The target is the RRM domain of human heterogeneous nuclear ribonucleoprotein H2.

Target sequence: FVVKVRGLPWSCSADEVMRFFSDCKIQNGTSGIRFIYTREGRPSGEAFVELESEEEVKLALKKDRETMGHRYVEVFKSNS

Starting antibody Fv, with heavy chain (HC) and light chain (LC) each numbered sequentially: VH: EVQLVESGGGLVQPGRSLRLSCTASGFTLSSAVMDWVRQAPGKGLEWVAEIDDKEGGYHTEYAESVKGRFTISRDDSKSIVYLQMNSLRTEDTALYYCTRITFKPNLLGTDVFMGVWGKGTTVTVSS VL: DIQMTQSPSSVSASVGDRVTITCRASQSVSSNVNWYQQKPGKAPKLLIYKASNLQSGVPSRFSGSGSGTDFTLTISSLQPEDFASYFCQQVYADPFTFGGGTKVEME

A model of the two together, with the target as the first chain:
């Protein structure tokens, strides 16, 4: 059960993602968060977040377009 | 060897324009986030402008003090970042640095800092 | 924009002194603060990233601490080569703003 997050600050930490999804149960805590990098090693501003159930995915999707700092964060359902 | 070399500074009158260039070598510019930072004589560092890489859609951001007057741009094929400075004011007098943002990934996120700096080019705006 | 208020603006100190420089962010930046050293006529050089991590090649007498809004750079025993200006920078949110700087000069 995976969501994709987009629009993260480049310096975003796994703890900040955990805090953003504090109402959701992330599979294996911070280990369930995978930051996406370009071929050159730069953070893309995206991450995959593994959730414990489909119900947690529904909760996570409600966070779409909420802000982290002053950036809008987008949340999508992921099939992988 | 990674290097940034600024050029195009000089003495100009208020209201005039200058274009600064930052020539990058030793890395692929199209994958780099690039900034301009200035330092007025005897003063601190002031962030001026930023341009994202190709994957970031080349988004630009400006300090409020320069918005509407300065334009950051890039030509990745030439490995050059530009700062077009219009309607210059005496308070724009500074040493202008080009800098590359460094990203250092780790298990819990990414550390972000200005890891590569040029030696700067001086802009003096005076009557 | 996030403002970084750095203090003091200058410090007069002697070799061997402990020097402490503070930086306050106008809003929480988590631990996303860097510290730079700048010697006269030179570009800034990274000392500390992510509030407390020492950059490679930086002497262990430099240390950083803080989280949220309050951050500190400490030089435990000042050396002759440490007379320079120091700047904090937040990298939590664009634009990546700097503190006003602290000049450390010989007493």
């Amino acid at each position: 059960f995976v969501v994709k997050v987009r629009g993260l600050p480049w310096s975003c930490s796994a703890d900040e993602v955990m805090r953003f999804f504090s109402d959701c149960k992330i599979q294996n805590g911070t280990s369930g968060i995978r930051f996406i990098y370009t071929r050159e090693g730069r953070p893309s501003g995206e991450a995959f977040v593994e959730l414990e159930s489909e119900e947690e995915v529904k909760l996570a999707l409600k966070k779409d377009r909420e802000t982290m700092g002053h950036r809008y964060v987008e949340v999508f359902k992921s099939n992988s | 060897e990674v290097q940034l070399v600024e050029s195009g500074g000089g003495l100009v009158q208020p209201g005039r324009s200058l274009r600064l260039s930052c020539t990058a070598s030793g890395f692929t510019l199209s994958s780099a986030v690039m900034d301009w930072v200035r330092q007025a004589p005897g003063k601190g560092l002031e962030w001026v402008a930023e341009i994202d890489d190709k994957e970031g859609g080349y988004h630009t951001e400006y300090a409020e003090s320069v918005k509407g007057r300065f334009t950051i741009s890039r030509d990745d094929s030439k490995s050059i970042v530009y700062l077009q400075m219009n309607s210059l004011r005496t308070e724009d007098t500074a040493l202008y640095y080009c800098t590359r943002i460094t990203f250092k990934p780790n298990l819990l996120g990414t550390d972000v800092f200005m890891g590569v700096w040029g030696k700067g080019t001086t802009v003096t705006v005076s009557s | 924009d996030i403002q970084m208020t750095q203090s003091p603006s200058s410090v007069s100190a002697s070799v061997g002194d402990r020097v402490t420089i503070t930086c306050r962010a106008s809003q929480s930046v988590s631990s996303n603060v860097n510290w730079y050293q700048q010697k006269p006529g030179k570009a800034p050089k990274l000392l500390i990233y992510k509030a407390s991590n020492l950059q490679s090649g930086v002497p262990s007498r430099f240390s950083g601490s803080g989280s949220g809004t309050d951050f500190t750079l400490t030089i435990s025993s000042l050396q002759p080569e440490d007379f320079a200006s120091y700047f904090c920078q937040q990298v939590y949110a664009d634009p990546f703003t700097f503190g006003g700087g602290t000049k450390v000069e010989m007493e």

All structures and binding outcomes here come from computation, and none has been measured.

Trial 1 makes the swap HC T110Q in the starting design, our first template, and the result is a predicted loss. This threonine in CDR-H3 hydrogen-bonds to target Y37 and rests against target P43. Glutamine is also polar, but longer, so it may overshoot a partner that threonine just reaches. The variant cannot be placed reliably, which leaves that explanation tentative.

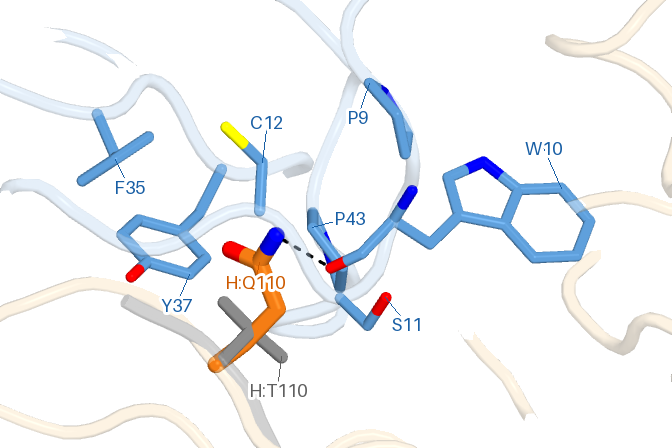
HC T110Q, with the old side chain in gray, the new one in orange, and target residues including W10, Y37 and P43 in blue. The close-ups each come from a single predicted structure, whose polar contacts are dashed; a bond that most other predictions lack is treated as absent in the text.

Trial 2, HC S31D, leaves computed binding about level. Both residues at this CDR-H1 position touch target E40, but aspartate brings a like charge close to it. Elsewhere, LC I2 and LC Q27 pick up contacts with target H70, which might offset some repulsion. The template keeps its serine.

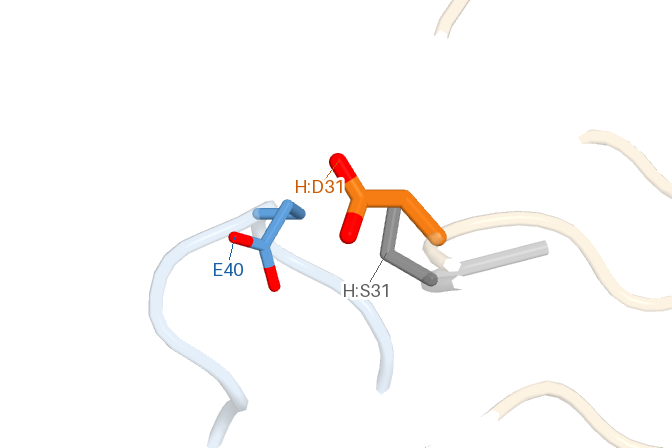
HC S31D beside target E40.

In trial 3, HC L108D makes no appreciable difference to the prediction. This CDR-H3 residue holds target A14 through a hydrogen bond between the two backbones, and aspartate preserves it. That probably explains the tolerance, even though the new charge lies near target D15 and LC A93 loses touch with target H70. The swap is not kept.

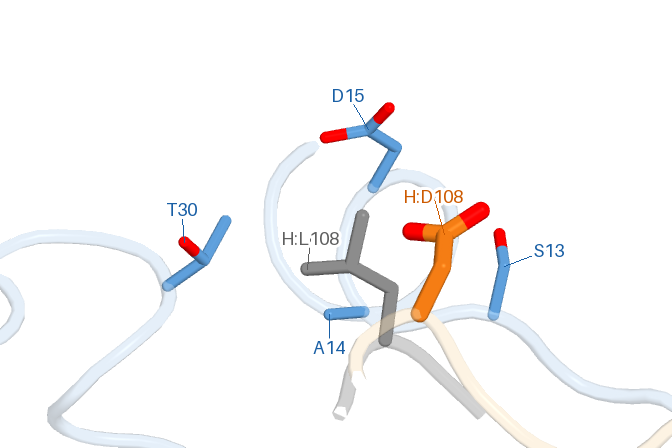
HC L108D with target S13, A14, D15 and T30.

Trial 4 introduces LC A93H and gives a large predicted gain. Alanine in CDR-L3 reaches only target H70, whereas histidine lies against both G69 and H70. Nearby, LC S30 gains a hydrogen bond to target E16, and LC Y92 trades target G69 for P9. The broad ring plausibly covers this target loop better than a methyl group can, and may help seat its neighbors. This design becomes the template.

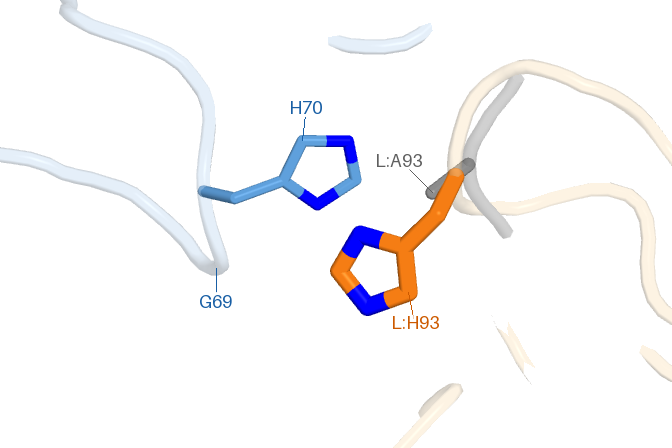
LC A93H with target G69 and H70.

With HC G109N in trial 5, computed binding goes down. The CDR-H3 glycine only grazes target C12, F35 and Y37. Asparagine adds contact with target S13, but the hydrogen bonds from HC T110 to target Y37 and from LC S30 to target E16 disappear, as does the contact of HC D52 with target W10. Glycine may be supplying clearance, or a backbone shape that other residues adopt poorly.

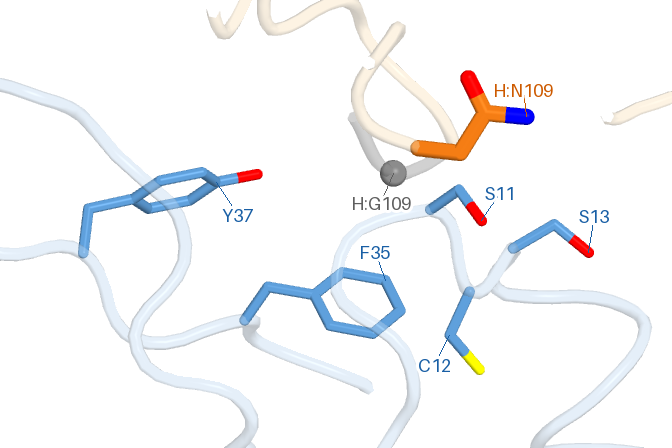
HC G109N among target C12, S13, F35 and Y37.

Trial 6, LC H93S, is strongly disfavored by the calculation. Serine gives up target G69 and hardly reaches H70. The contacts that arrived with histidine, LC S30 to target E16 and LC Y92 to target P9, also go. This nearly reverses trial 4, and suggests that a small polar group cannot stand in for the ring.

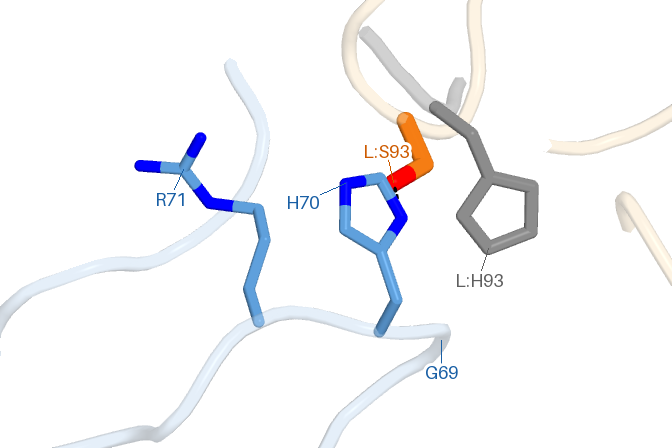
LC H93S with target G69, H70 and R71.

Trial 7 tests HC T110I, and the predicted loss is large. Isoleucine branches like threonine, but it is bulkier and lacks the hydroxyl suited to bonding with target Y37. Either difference could matter beside target P43. No dependable arrangement emerges for this variant, so its contacts cannot tell us which.

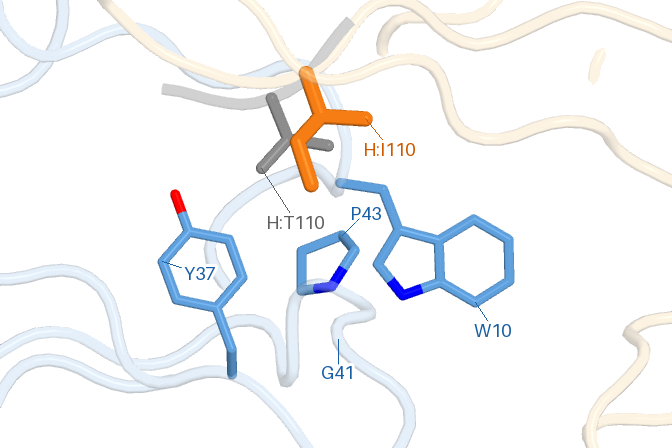
HC T110I with target W10, Y37, G41 and P43.

Trial 8, LC S30G, is neutral in the calculation. Serine in CDR-L1 hydrogen-bonds to target E16, while glycine scarcely meets it. The bond therefore seems to be worth little, perhaps because water can replace it, and it is unlikely to account for the gain in trial 4. The template stays as it is.

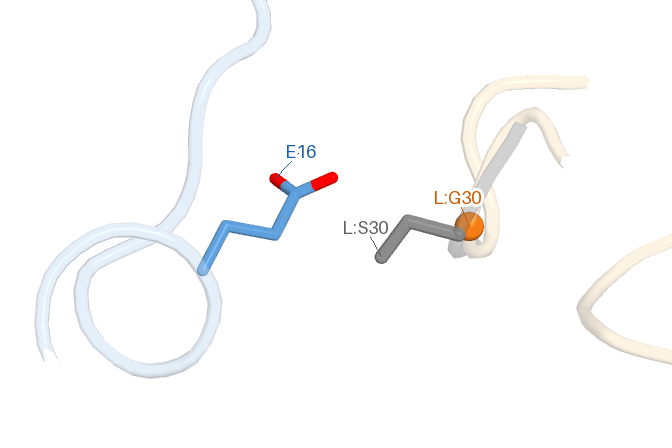
LC S30G beside target E16.

In trial 9, HC T110V lowers computed binding. Valine has nearly the shape of threonine, with a methyl in place of the hydroxyl. It still touches target Y37 and P43, but the hydrogen bond is gone, and HC P105 loses its own contact with Y37. Together with glutamine and isoleucine, this points to a need for a hydroxyl on a compact side chain.

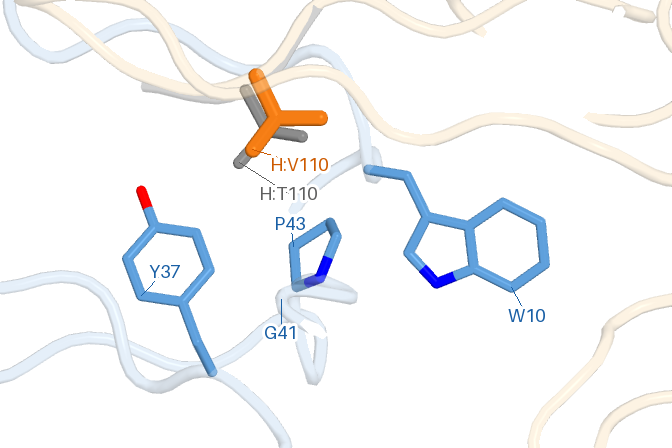
HC T110V with target W10, Y37, G41 and P43.

Trial 10 makes the swap LC D94S, and predicted binding holds steady. The template's aspartate in CDR-L3 forms a salt bridge with target R71, and the serine variant makes a backbone hydrogen bond to that residue instead. The charge pair appears replaceable, but with nothing gained, aspartate stays.

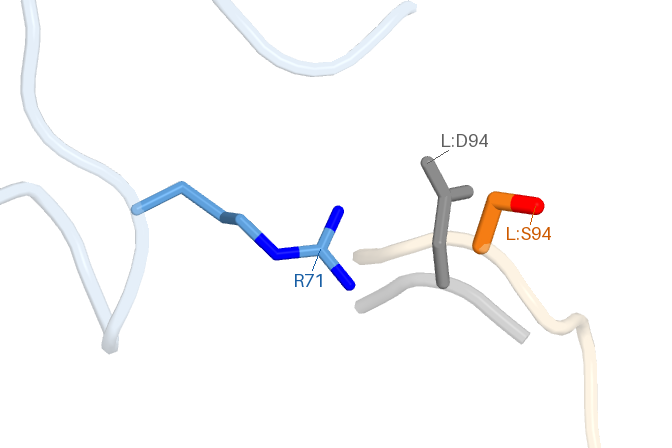
LC D94S beside target R71.

Trial 11, LC H93L, brings a predicted loss. Leucine contacts target H70 and R71 rather than G69 and H70. The LC S30 bond to target E16 and the LC D94 salt bridge are lost too, though each looked dispensable alone. Leucine costs less than serine did, so bulk probably helps here, while the flat, polar histidine ring fits better still.

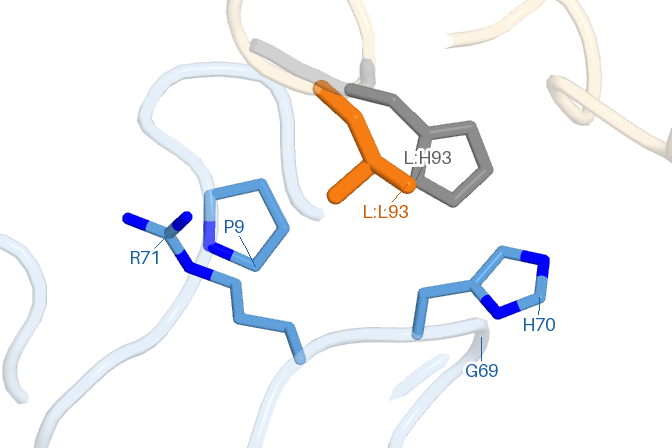
LC H93L with target P9, G69, H70 and R71.

For HC D52S in trial 12, the calculation shows no real preference. Aspartate in CDR-H2 leans on target W10, whereas serine makes no lasting contact with the target, and the LC D94 salt bridge also drops out. Other binder residues surround W10, which may be why this contact is little missed. The template retains aspartate.

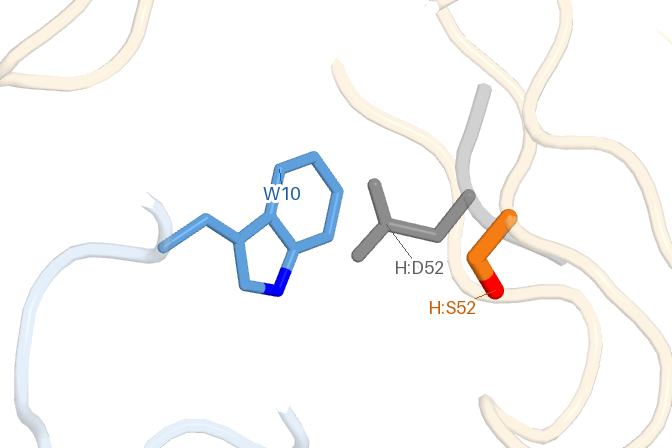
HC D52S beside target W10.

Trial 13, LC Y92L, leaves the prediction essentially unchanged. Leucine meets target P9 and E16 just as the CDR-L3 tyrosine does. A sizeable nonpolar surface seems enough to maintain these contacts, without an aromatic ring. The swap is not carried forward.

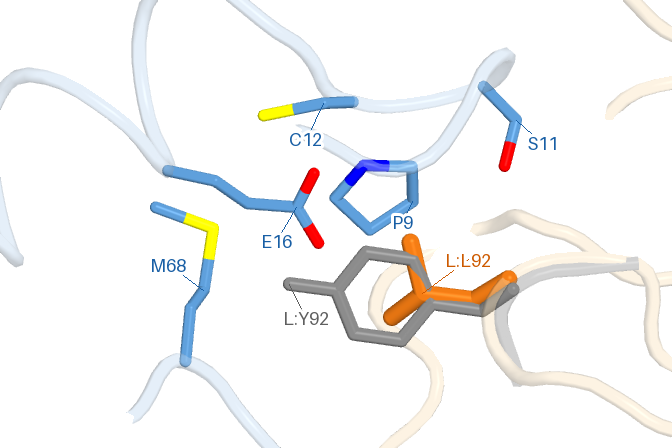
LC Y92L with target P9, E16 and M68.

In trial 14, HC D53Q is favored by the calculation. Aspartate in CDR-H2 forms a salt bridge with target R42. Glutamine stays against R42, adds contact with target E40 and hydrogen-bonds to target T38, while HC D52 takes over the salt bridge. A longer, neutral amide plausibly suits a loop that carries both charges. LC H93 loses contact with target H70 in this model, yet the design becomes the new template.

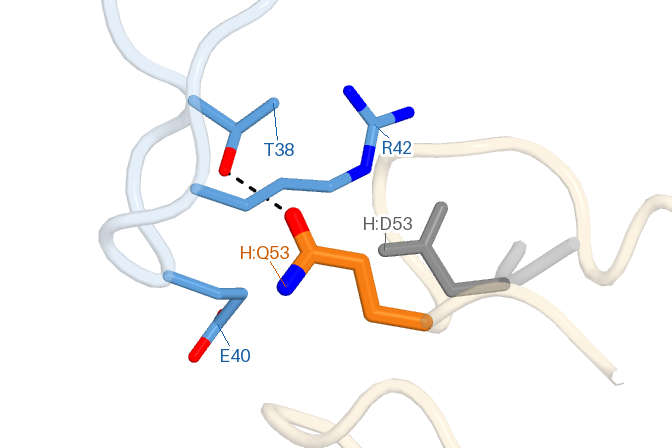
HC D53Q with target T38, E40 and R42.

Trial 15 tries HC G109L, and computed binding falls sharply. Like asparagine, leucine reaches target S13, where glycine only brushed C12, F35 and Y37. Contacts even appear elsewhere, from HC L108 to target A14 and from LC I2 and LC H93 to target H70, so the contacts do not explain the loss. Crowding or backbone strain would fit both swaps at this position.

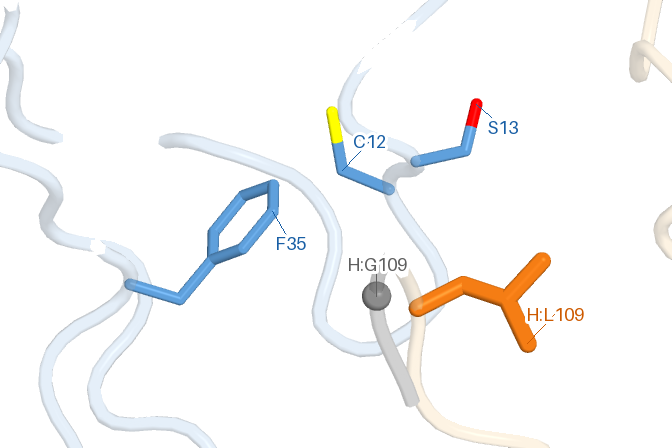
HC G109L with target C12, S13 and F35.

Trial 16, LC Y92F, yields a predicted gain. Removing the hydroxyl gives up a hydrogen bond that tyrosine makes to target E16 in the current template, but the ring keeps its contacts with P9 and E16 and now also meets target M68. Elsewhere, HC E55 loses a salt bridge with target R39. Methionine is a good partner for a nonpolar ring, and neither tyrosine nor leucine engaged it, so this contact is a likely source of the gain. The swap joins the template.

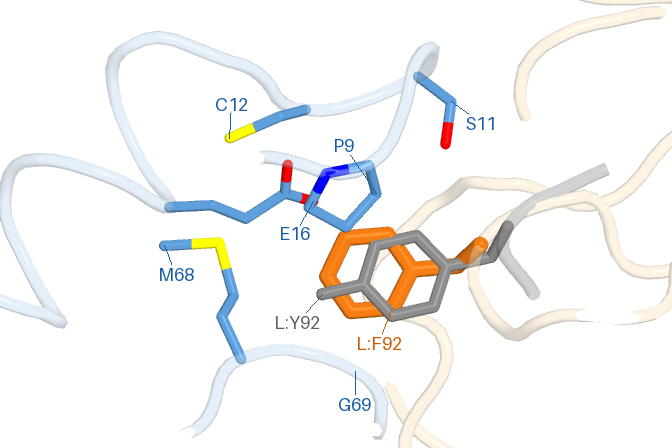
LC Y92F with target P9, E16, M68 and G69.

Trial 17, HC V112R, produces a large predicted loss. Valine in CDR-H3 sits against target W10 and S11. Arginine probably puts too much length and charge into a space suited to a small hydrophobic group, although its modelled placement is too uncertain to show this.

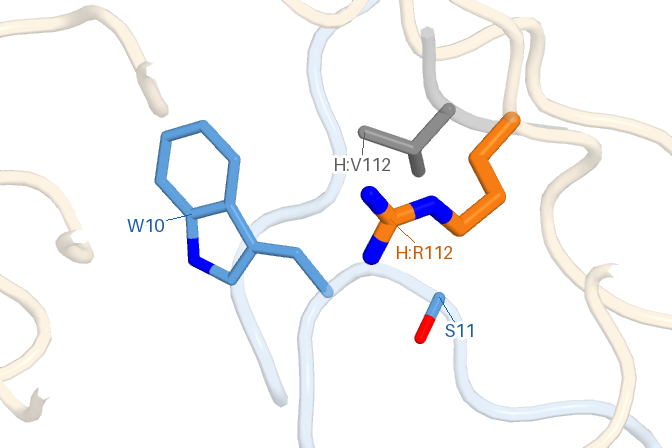
HC V112R with target W10 and S11.

With HC E55N in trial 18, computed binding stays about the same. Glutamate in CDR-H2 touches target T38 and R39 and bonds to the R39 backbone, but lies near the like charge of target E40. Asparagine gives up those contacts and instead touches and hydrogen-bonds to E40. The exchange appears even, and the template keeps glutamate.

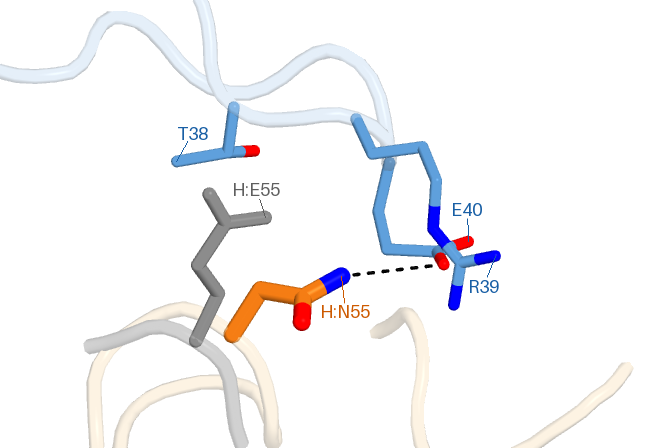
HC E55N with target T38, R39 and E40.

The best design overall carries LC A93H + HC D53Q + LC Y92F. It shows a large predicted gain over the start, and its interface is modelled with moderate confidence.

Final sequence: VH: EVQLVESGGGLVQPGRSLRLSCTASGFTLSSAVMDWVRQAPGKGLEWVAEIDQKEGGYHTEYAESVKGRFTISRDDSKSIVYLQMNSLRTEDTALYYCTRITFKPNLLGTDVFMGVWGKGTTVTVSS VL: DIQMTQSPSSVSASVGDRVTITCRASQSVSSNVNWYQQKPGKAPKLLIYKASNLQSGVPSRFSGSGSGTDFTLTISSLQPEDFASYFCQQVFHDPFTFGGGTKVEME

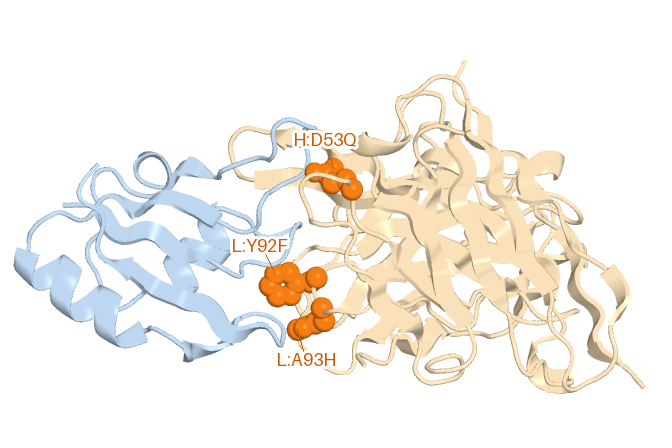
The final complex, with the target in pale blue, the binder in pale orange, and the side chains changed from the start as orange spheres.

The predictions favor a binder that covers the target's M68 to H70 stretch with rings: histidine at LC 93, the largest single gain, and phenylalanine at LC 92. At the target's T38 to R42 loop, they favor neutral glutamine at HC 53, with HC D52 available to pair with R42. Beside target Y37 and P43, they favor threonine at HC 110, preceded by glycine at HC 109. Target W10 is met by a compact valine at HC 112 and by HC V33, E50 and F103, while LC N32, K50 and V91 hydrogen-bond to target S11. Of these last positions, only HC 112 was varied, so the roles of the others rest on modelled contacts alone.

The calculation disfavors asparagine or leucine at HC 109, losing the hydroxyl at HC 110, arginine at HC 112, and small or aliphatic residues at LC 93. It is indifferent to the swaps tried at HC 31, 52, 55 and 108 and at LC 30 and 94, although HC 52 was tested before it took over the salt bridge. Overall, the predictions favor keeping the tested CDR-H3 residues at 109, 110 and 112 compact, and fitting side chains closely to the target's loops even at the cost of an existing polar contact.